Q: The target is a type III toxin-antitoxin system ToxN/AbiQ family toxin from Alkaliphilus oremlandii.

Target sequence: MRLVIQSELGFFLTHFFMGRETMDKLKFYEINTNYIQYLKKYDHRVPNIDYKEHNKFLCGVVLDVNGNKYYAPVSSLCKEQQTNFIIKNNKGKSIASLRLSFMLPVPDRVLTIKNFKDEDYKYRRLLMEELKYLVFCQENGQ

Starting minibinder: DMEKLFKFAEGIFKSLKDRSNEPDLRAFYEGILDEFYELERRYERGEISDEEAKRELAKLLIRALREQARYPLPYNQ

The two are predicted to dock like this:
Amino acid sequence: MRLVIQSELGFFLTHFFMGRETMDKLKFYEINTNYIQYLKKYDHRVPNIDYKEHNKFLCGVVLDVNGNKYYAPVSSLCKEQQTNFIIKNNKGKSIASLRLSFMLPVPDRVLTIKNFKDEDYKYRRLLMEELKYLVFCQENGQ
Amino acid sequence: DMEKLFKFAEGIFKSLKDRSNEPDLRAFYEGILDEFYELERRYERGEISDEEAKRELAKLLIRALREQARYPLPYNQ
Repeated sequence: MRLVIQSELGFFLTHFFMGRETMDKLKFYEINTNYIQYLKKYDHRVPNIDYKEHNKFLCGVVLDVNGNKYYAPVSSLCKEQQTNFIIKNNKGKSIASLRLSFMLPVPDRVLTIKNFKDEDYKYRRLLMEELKYLVFCQENGQ
Repeated sequence: DMEKLFKFAEGIFKSLKDRSNEPDLRAFYEGILDEFYELERRYERGEISDEEAKRELAKLLIRALREQARYPLPYNQ
């Protein structure tokens, strides 16, 4: 069931926005805090998405619409909703979600690729596990 | 499963409306939702195919996201 749901979502996004072979591999990014404050004028939910006790980060590019690149937050909440892409570990346990309903366009200059090497070991492993799953799903049309 | 696709799109459009602080932008997304529900009704009546519905849903999503992108204009700093 989850595979069918995510396959339909992947099909929709791929066929109507960009071909999969033209999209870069997914990465995690940190976003400039001044830009977040600017966004509050238009979107009052942006700064409320946290991942445990760590800095907020985004996953992208999940969509490219007329050159506007869209990124979605990663949350430790695993609520099953049609707009959430559930992230699983290698044992099939849900460990996070990609919150597509909160995706937003972000200019490149306010983003920094998240460097896992500077994080403590436990958090680094978690991030690597999450990104590995997302990239696997991306490469397999999920 | 077209039902799940319609629920996904509805969730995106409702989120865009609920997230927006600007009254004009909220009104724009209310219009998007009106068009979405009309599209959904036509699909449920069999008036359009799965492929036609997917195309129309994609057009609505593009319009909604394009309008969203107007407000986070390049941060001039």

A: All the structures and binding effects discussed here are computed predictions, not measurements.

Q: What does Leu5 to Val do in the binder's first helix?

A: It is expected to leave affinity about the same. Leu5 rests against target Phe12, and the shorter valine makes no lasting contact. Binder Leu61 and Ile62 meanwhile pick up target Phe16, which may compensate. The starting design remains the template, the best design so far, on which each variant is built.

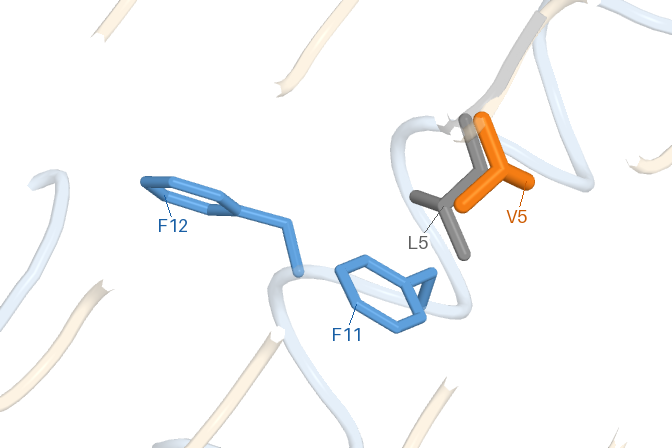
Leu5 to Val near target Phe11 and Phe12, with the old side chain gray, the new one orange and target residues blue. In every panel, a dashed line is a polar contact in that particular model; the text counts only contacts that most of the models share.

Q: And Asn21 to Lys, in the loop after that helix?

A: Little change in affinity is predicted. Lysine keeps the hydrogen bonds to the backbone of target Lys40 and Tyr42 and adds contact with Lys40 and Asp43. However, the hydrogen bond to target His44 goes, as does one from binder Arg19 to the same residue. Gains and losses seem to cancel, and the template stays.

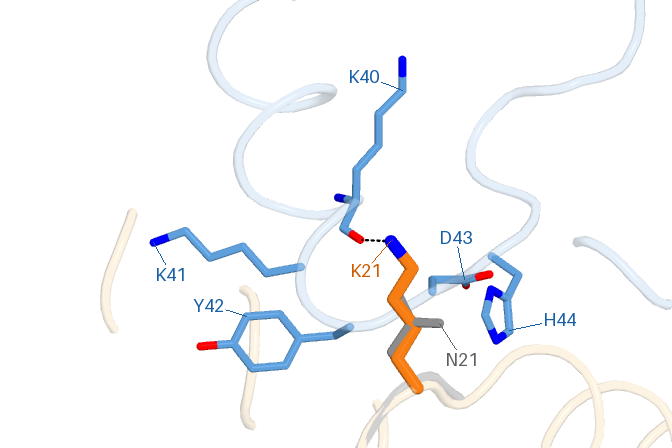
Asn21 to Lys beside target Lys40 through His44.

Q: What about Lys7 to Asn in the first helix?

A: Affinity is expected to hold roughly steady. Both side chains lie against target Gln82, so this contact appears to need neither lysine's length nor its charge. The mutation is not adopted.

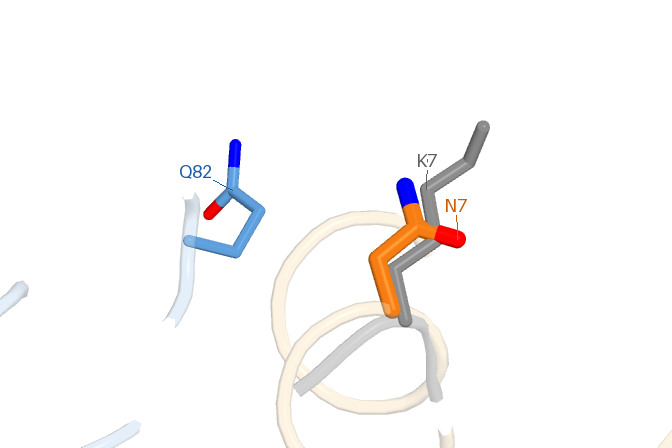
Lys7 to Asn beside target Gln82.

Q: Suppose Ser15 to Asn is combined with Lys54 to Val?

A: That variant is expected to reduce affinity sharply. In the first helix, Ser15 hydrogen-bonds to the backbone of target Ser101; asparagine stays in contact but loses the bond. In the third helix, Val54 meets target Phe11 and His15, whereas lysine met Phe16. A few contacts appear elsewhere, to no avail. Losing serine's short-range bond is a plausible cause, but the two mutations cannot be separated.

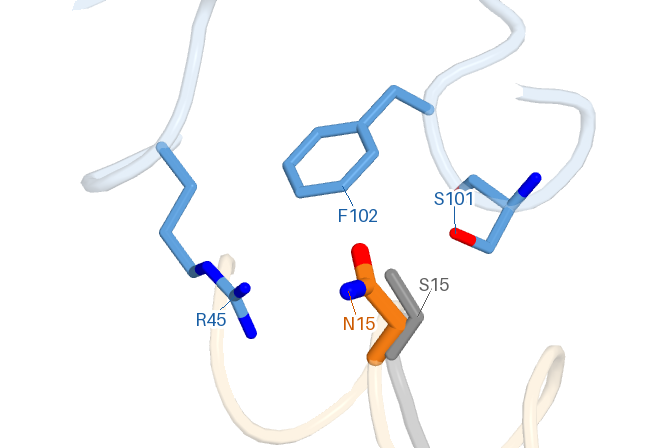
Ser15 to Asn near target Arg45, Ser101 and Phe102.

Q: How does Ile12 to Phe fare?

A: A large reduction in affinity is predicted. Ile12 sits on the first helix against target Thr83 and Ser101. With phenylalanine, the complex cannot be modelled reliably, so its contacts are unknown. The aromatic ring may be too bulky for a space that suits isoleucine.

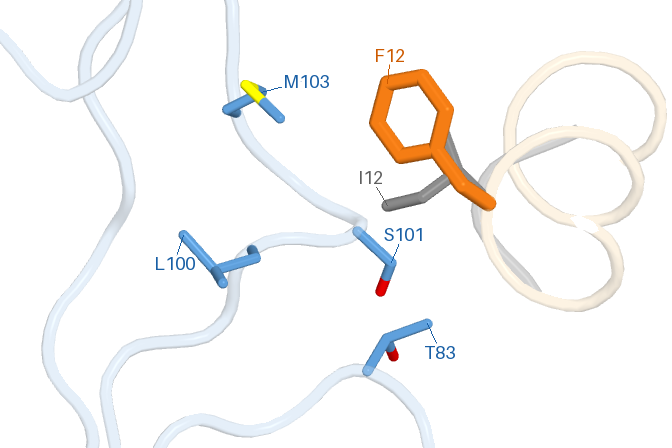
Ile12 to Phe among target Thr83, Leu100, Ser101 and Met103.

Q: What happens with Lys4 to Thr plus Arg55 to Trp?

A: Together they are expected to reduce affinity. Lys4, early in the first helix, reaches target Ile5 and Gln82, while the shorter threonine only grazes Gln82. Arg55, in the third helix, brushes target Phe16, and tryptophan finds no consistent partner. Both positions lose contact, so either could be responsible.

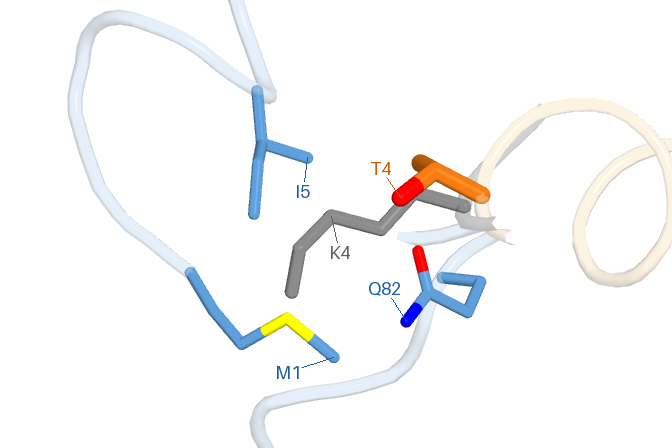
Lys4 to Thr near target Met1, Ile5 and Gln82.

Q: And Leu5 to Met?

A: No real shift in affinity is expected. Like valine, methionine gives up the contact with target Phe12, and binder Phe8 also loses target Leu9. Since both replacements are tolerated, the Leu5 contact probably contributes little. The template is unchanged.

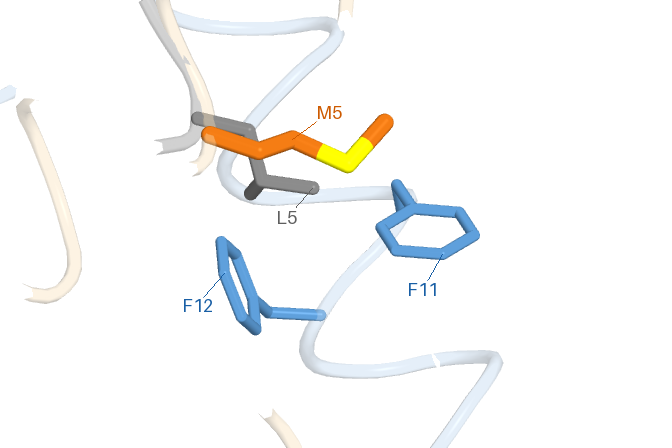
Leu5 to Met near target Phe11 and Phe12.

Q: What does Glu22 to Trp do in the loop?

A: It is predicted to reduce affinity greatly. Glu22 lies against target Tyr42, but the tryptophan variant yields no trustworthy arrangement of the complex. A large ring might crowd the loop, or the negative charge might matter near the target's Lys41 and Arg45. Both explanations are conjecture.

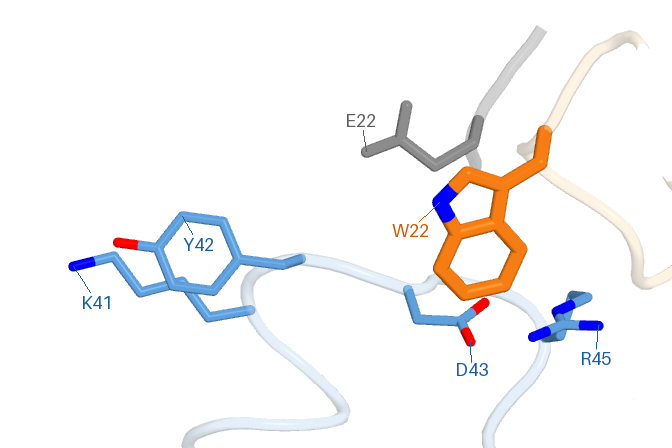
Glu22 to Trp near target Lys41, Tyr42, Asp43 and Arg45.

Q: What if Asn21 to Lys comes with Ala58 to Lys?

A: This pair is expected to enhance affinity, and it becomes the template. Lys21 runs along target Lys40 through His44, again keeping its bonds to the backbone while the same two His44 bonds go. In the third helix, Ala58 touched target Phe12 and Phe16; lysine keeps only Phe16, where its long carbon chain could lie against the ring. Binder Lys4 loses target Gln82. Lys21 alone was neutral, which points to Lys58 or the combination, though the contacts offer no clear reason for the gain.

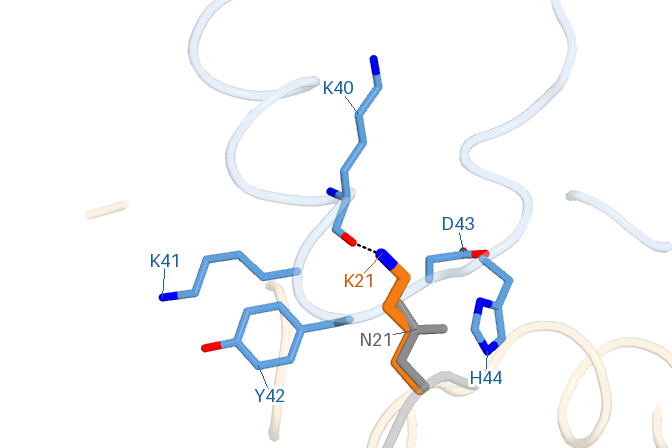
Asn21 to Lys, from the paired variant, beside target Lys40 through His44.

Q: On that template, how about Arg19 to Gln with Pro72 to Asp?

A: Predicted affinity falls steeply, and no dependable bound structure emerges. Arg19, in the first helix, forms a salt bridge with target Asp43, hydrogen-bonds to the backbones of His44, Ser101 and Met103, and contacts Arg45 and Phe102. Glutamine lacks its charge and reach. Pro72, in the third helix, only skims target Tyr35, Tyr38 and Leu39, and aspartate would put a charge by these largely nonpolar side chains. Either mutation could do the damage.

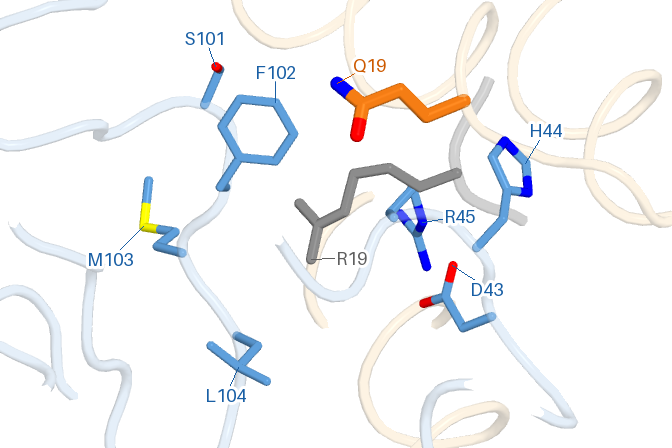
Arg19 to Gln near target Asp43 through Arg45 and Ser101 through Leu104.

Q: And Gly11 to Thr in the first helix?

A: This mutation is expected to reduce affinity. Glycine makes only glancing contact with target Thr83 and Ser101, whereas threonine presses against Thr83. Added contact need not help: the branched side chain may hinder the helix's close approach.

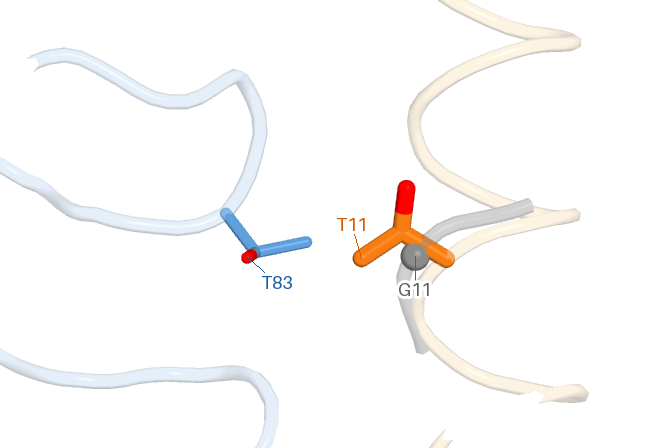
Gly11 to Thr beside target Thr83.

Q: What about Pro72 to Leu?

A: Enhanced affinity is expected, so Leu72 joins the template. Where proline hardly met the target, leucine nestles against Leu39, Tyr42 and Pro105 and makes a backbone hydrogen bond to Tyr38. Binder Leu73 also gains target Asn68. Leucine probably fills an underused hydrophobic site, and removing proline frees a backbone NH for hydrogen bonding.

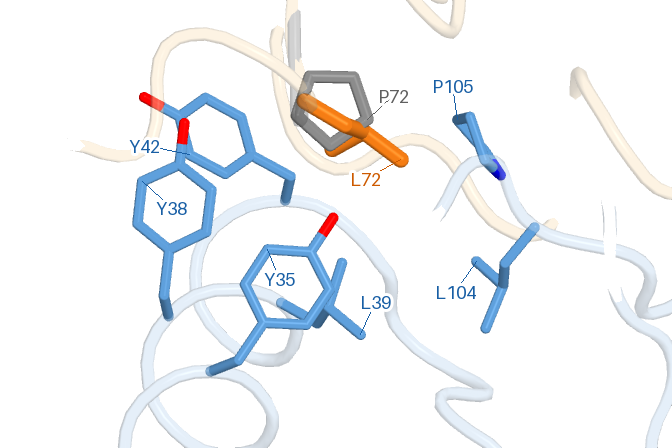
Pro72 to Leu among target Tyr35, Tyr38, Leu39, Tyr42, Leu104 and Pro105.

Q: How do Glu51 to Ser and Tyr71 to Phe fare together, both in the third helix?

A: They are predicted to leave affinity essentially unchanged. Neither residue at position 51 engages the target. Tyr71 touches target Tyr42 and has a backbone hydrogen bond to Tyr38, while phenylalanine merely brushes Tyr38. Binder Leu73 and Tyr75 also lose target Val106 and Val110, respectively. These contacts appear dispensable here, but the template keeps Glu51 and Tyr71.

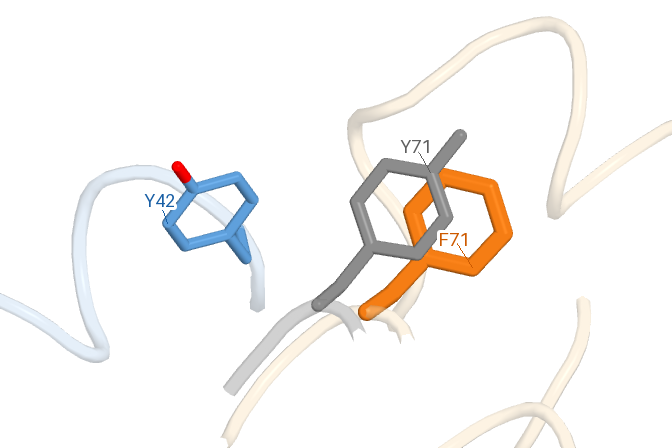
Tyr71 to Phe beside target Tyr42.

Q: And Leu72 to Tyr?

A: It is expected to enhance affinity and is carried into the template. Tyrosine keeps target Leu39, Tyr42 and Pro105, adds Leu104 and Asp43, and hydrogen-bonds to Asp43. The backbone hydrogen bond now involves target Tyr35 instead of Tyr38. Binder Gln68 gains a bond to the backbone of target Met103, although Ala69 loses target Asn68. The site seems to suit a ring that fills nonpolar space and carries a hydroxyl to an acidic partner.

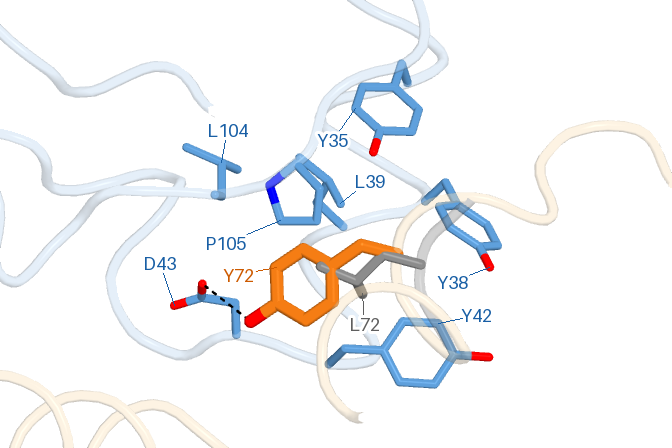
Leu72 to Tyr among target Tyr35, Tyr38, Leu39, Tyr42, Asp43, Leu104 and Pro105.

Q: What does Ile62 to Val do in the third helix?

A: Expected affinity stays about level. In this template, isoleucine only grazes target Val65, and valine is similarly distant from Phe17 and Val65. Trimming one carbon at so marginal a position seems to matter little, and Ile62 stays.

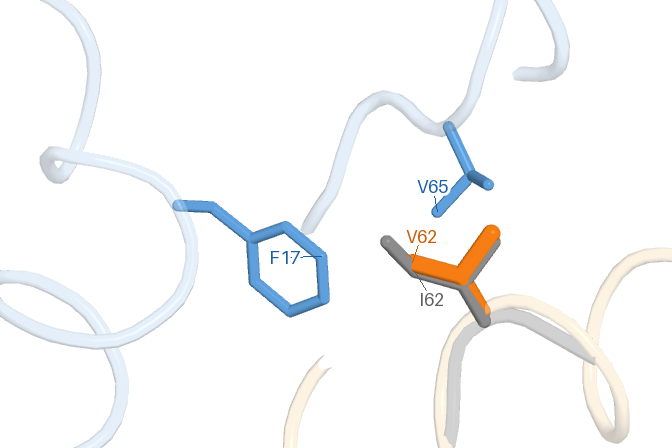
Ile62 to Val near target Phe17 and Val65.

Q: And Asp18 to Glu with Leu73 to Tyr?

A: The pair is expected to reduce affinity and is not kept. Either acid at position 18, in the first helix, just skims target His44. In the third helix, Tyr73 meets the same target residues as leucine: Asn68, Pro105, Val106 and Pro107. Binder Asp1 and Ala69 gain contacts, but Gln68 and Pro74 lose hydrogen bonds to target Met103 and Tyr38, respectively. The larger ring may displace its neighbors, though neither mutation is tested alone.

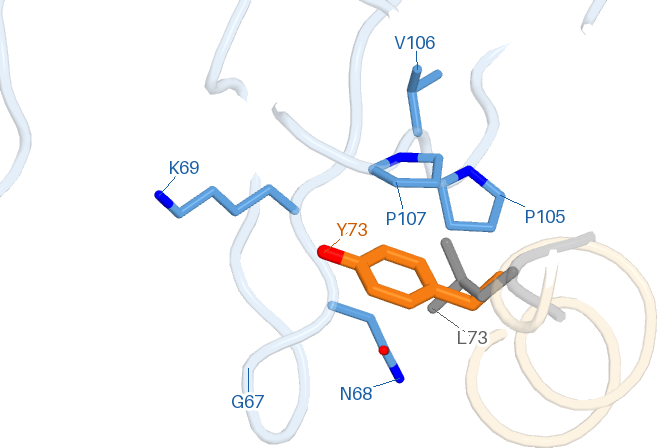
Leu73 to Tyr near target Gly67 through Lys69 and Pro105 through Pro107.

Q: Which design comes out best overall?

A: The one carrying Asn21 to Lys, Ala58 to Lys and Pro72 to Tyr, reached by way of leucine. It is expected to enhance affinity greatly over the start, and its interface is modelled with confidence.

Its sequence: DMEKLFKFAEGIFKSLKDRSKEPDLRAFYEGILDEFYELERRYERGEISDEEAKRELKKLLIRALREQARYYLPYNQ

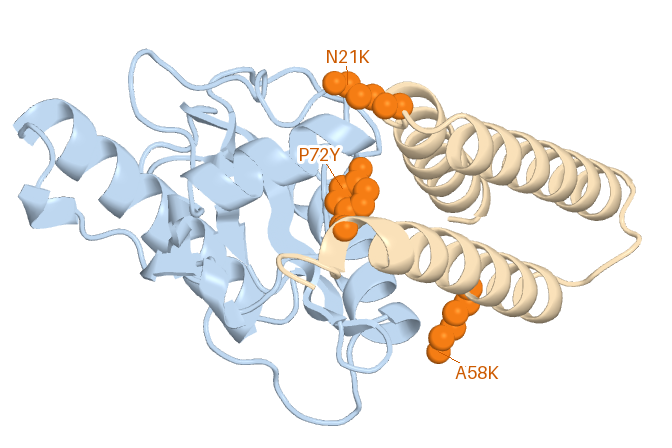
The whole final complex, with the target pale blue, the binder pale orange and side chains that differ from the start as orange spheres.

Q: What does this target want from a binder?

A: The predictions favor a close-fitting first helix along target Thr83 and Leu100 through Met103. Binder Phe8 and Ile12 supply hydrophobic contact, Gly11 leaves room, Ser15 bonds to the target backbone, and Arg19 pairs with target Asp43. Extra bulk at 11 or 12 is disfavored. Ser15 and Arg19 look worth keeping, though each is replaced only alongside another mutation.

In the binder's loop, asparagine or lysine at 21 can bond to the target backbone at Lys40 and Tyr42, and glutamate at 22 is strongly preferred to tryptophan. Lys21 is favored together with Lys58, which in the final model lies against target Phe16 and Phe17 and bonds to the Phe16 backbone.

The clearest gains come at binder position 72, where tyrosine beats leucine and leucine beats proline, apparently by filling the space between target Leu39, Tyr42 and Pro105 and then reaching Asp43. Binder Leu65, Leu73 and Tyr75 extend this largely hydrophobic surface. Positions 5, 7, 51, 62 and 71 tolerate the replacements tried. Above all, the predictions favor filling the site at 72 with a polar-tipped ring while avoiding added bulk where the first helix and loop already fit.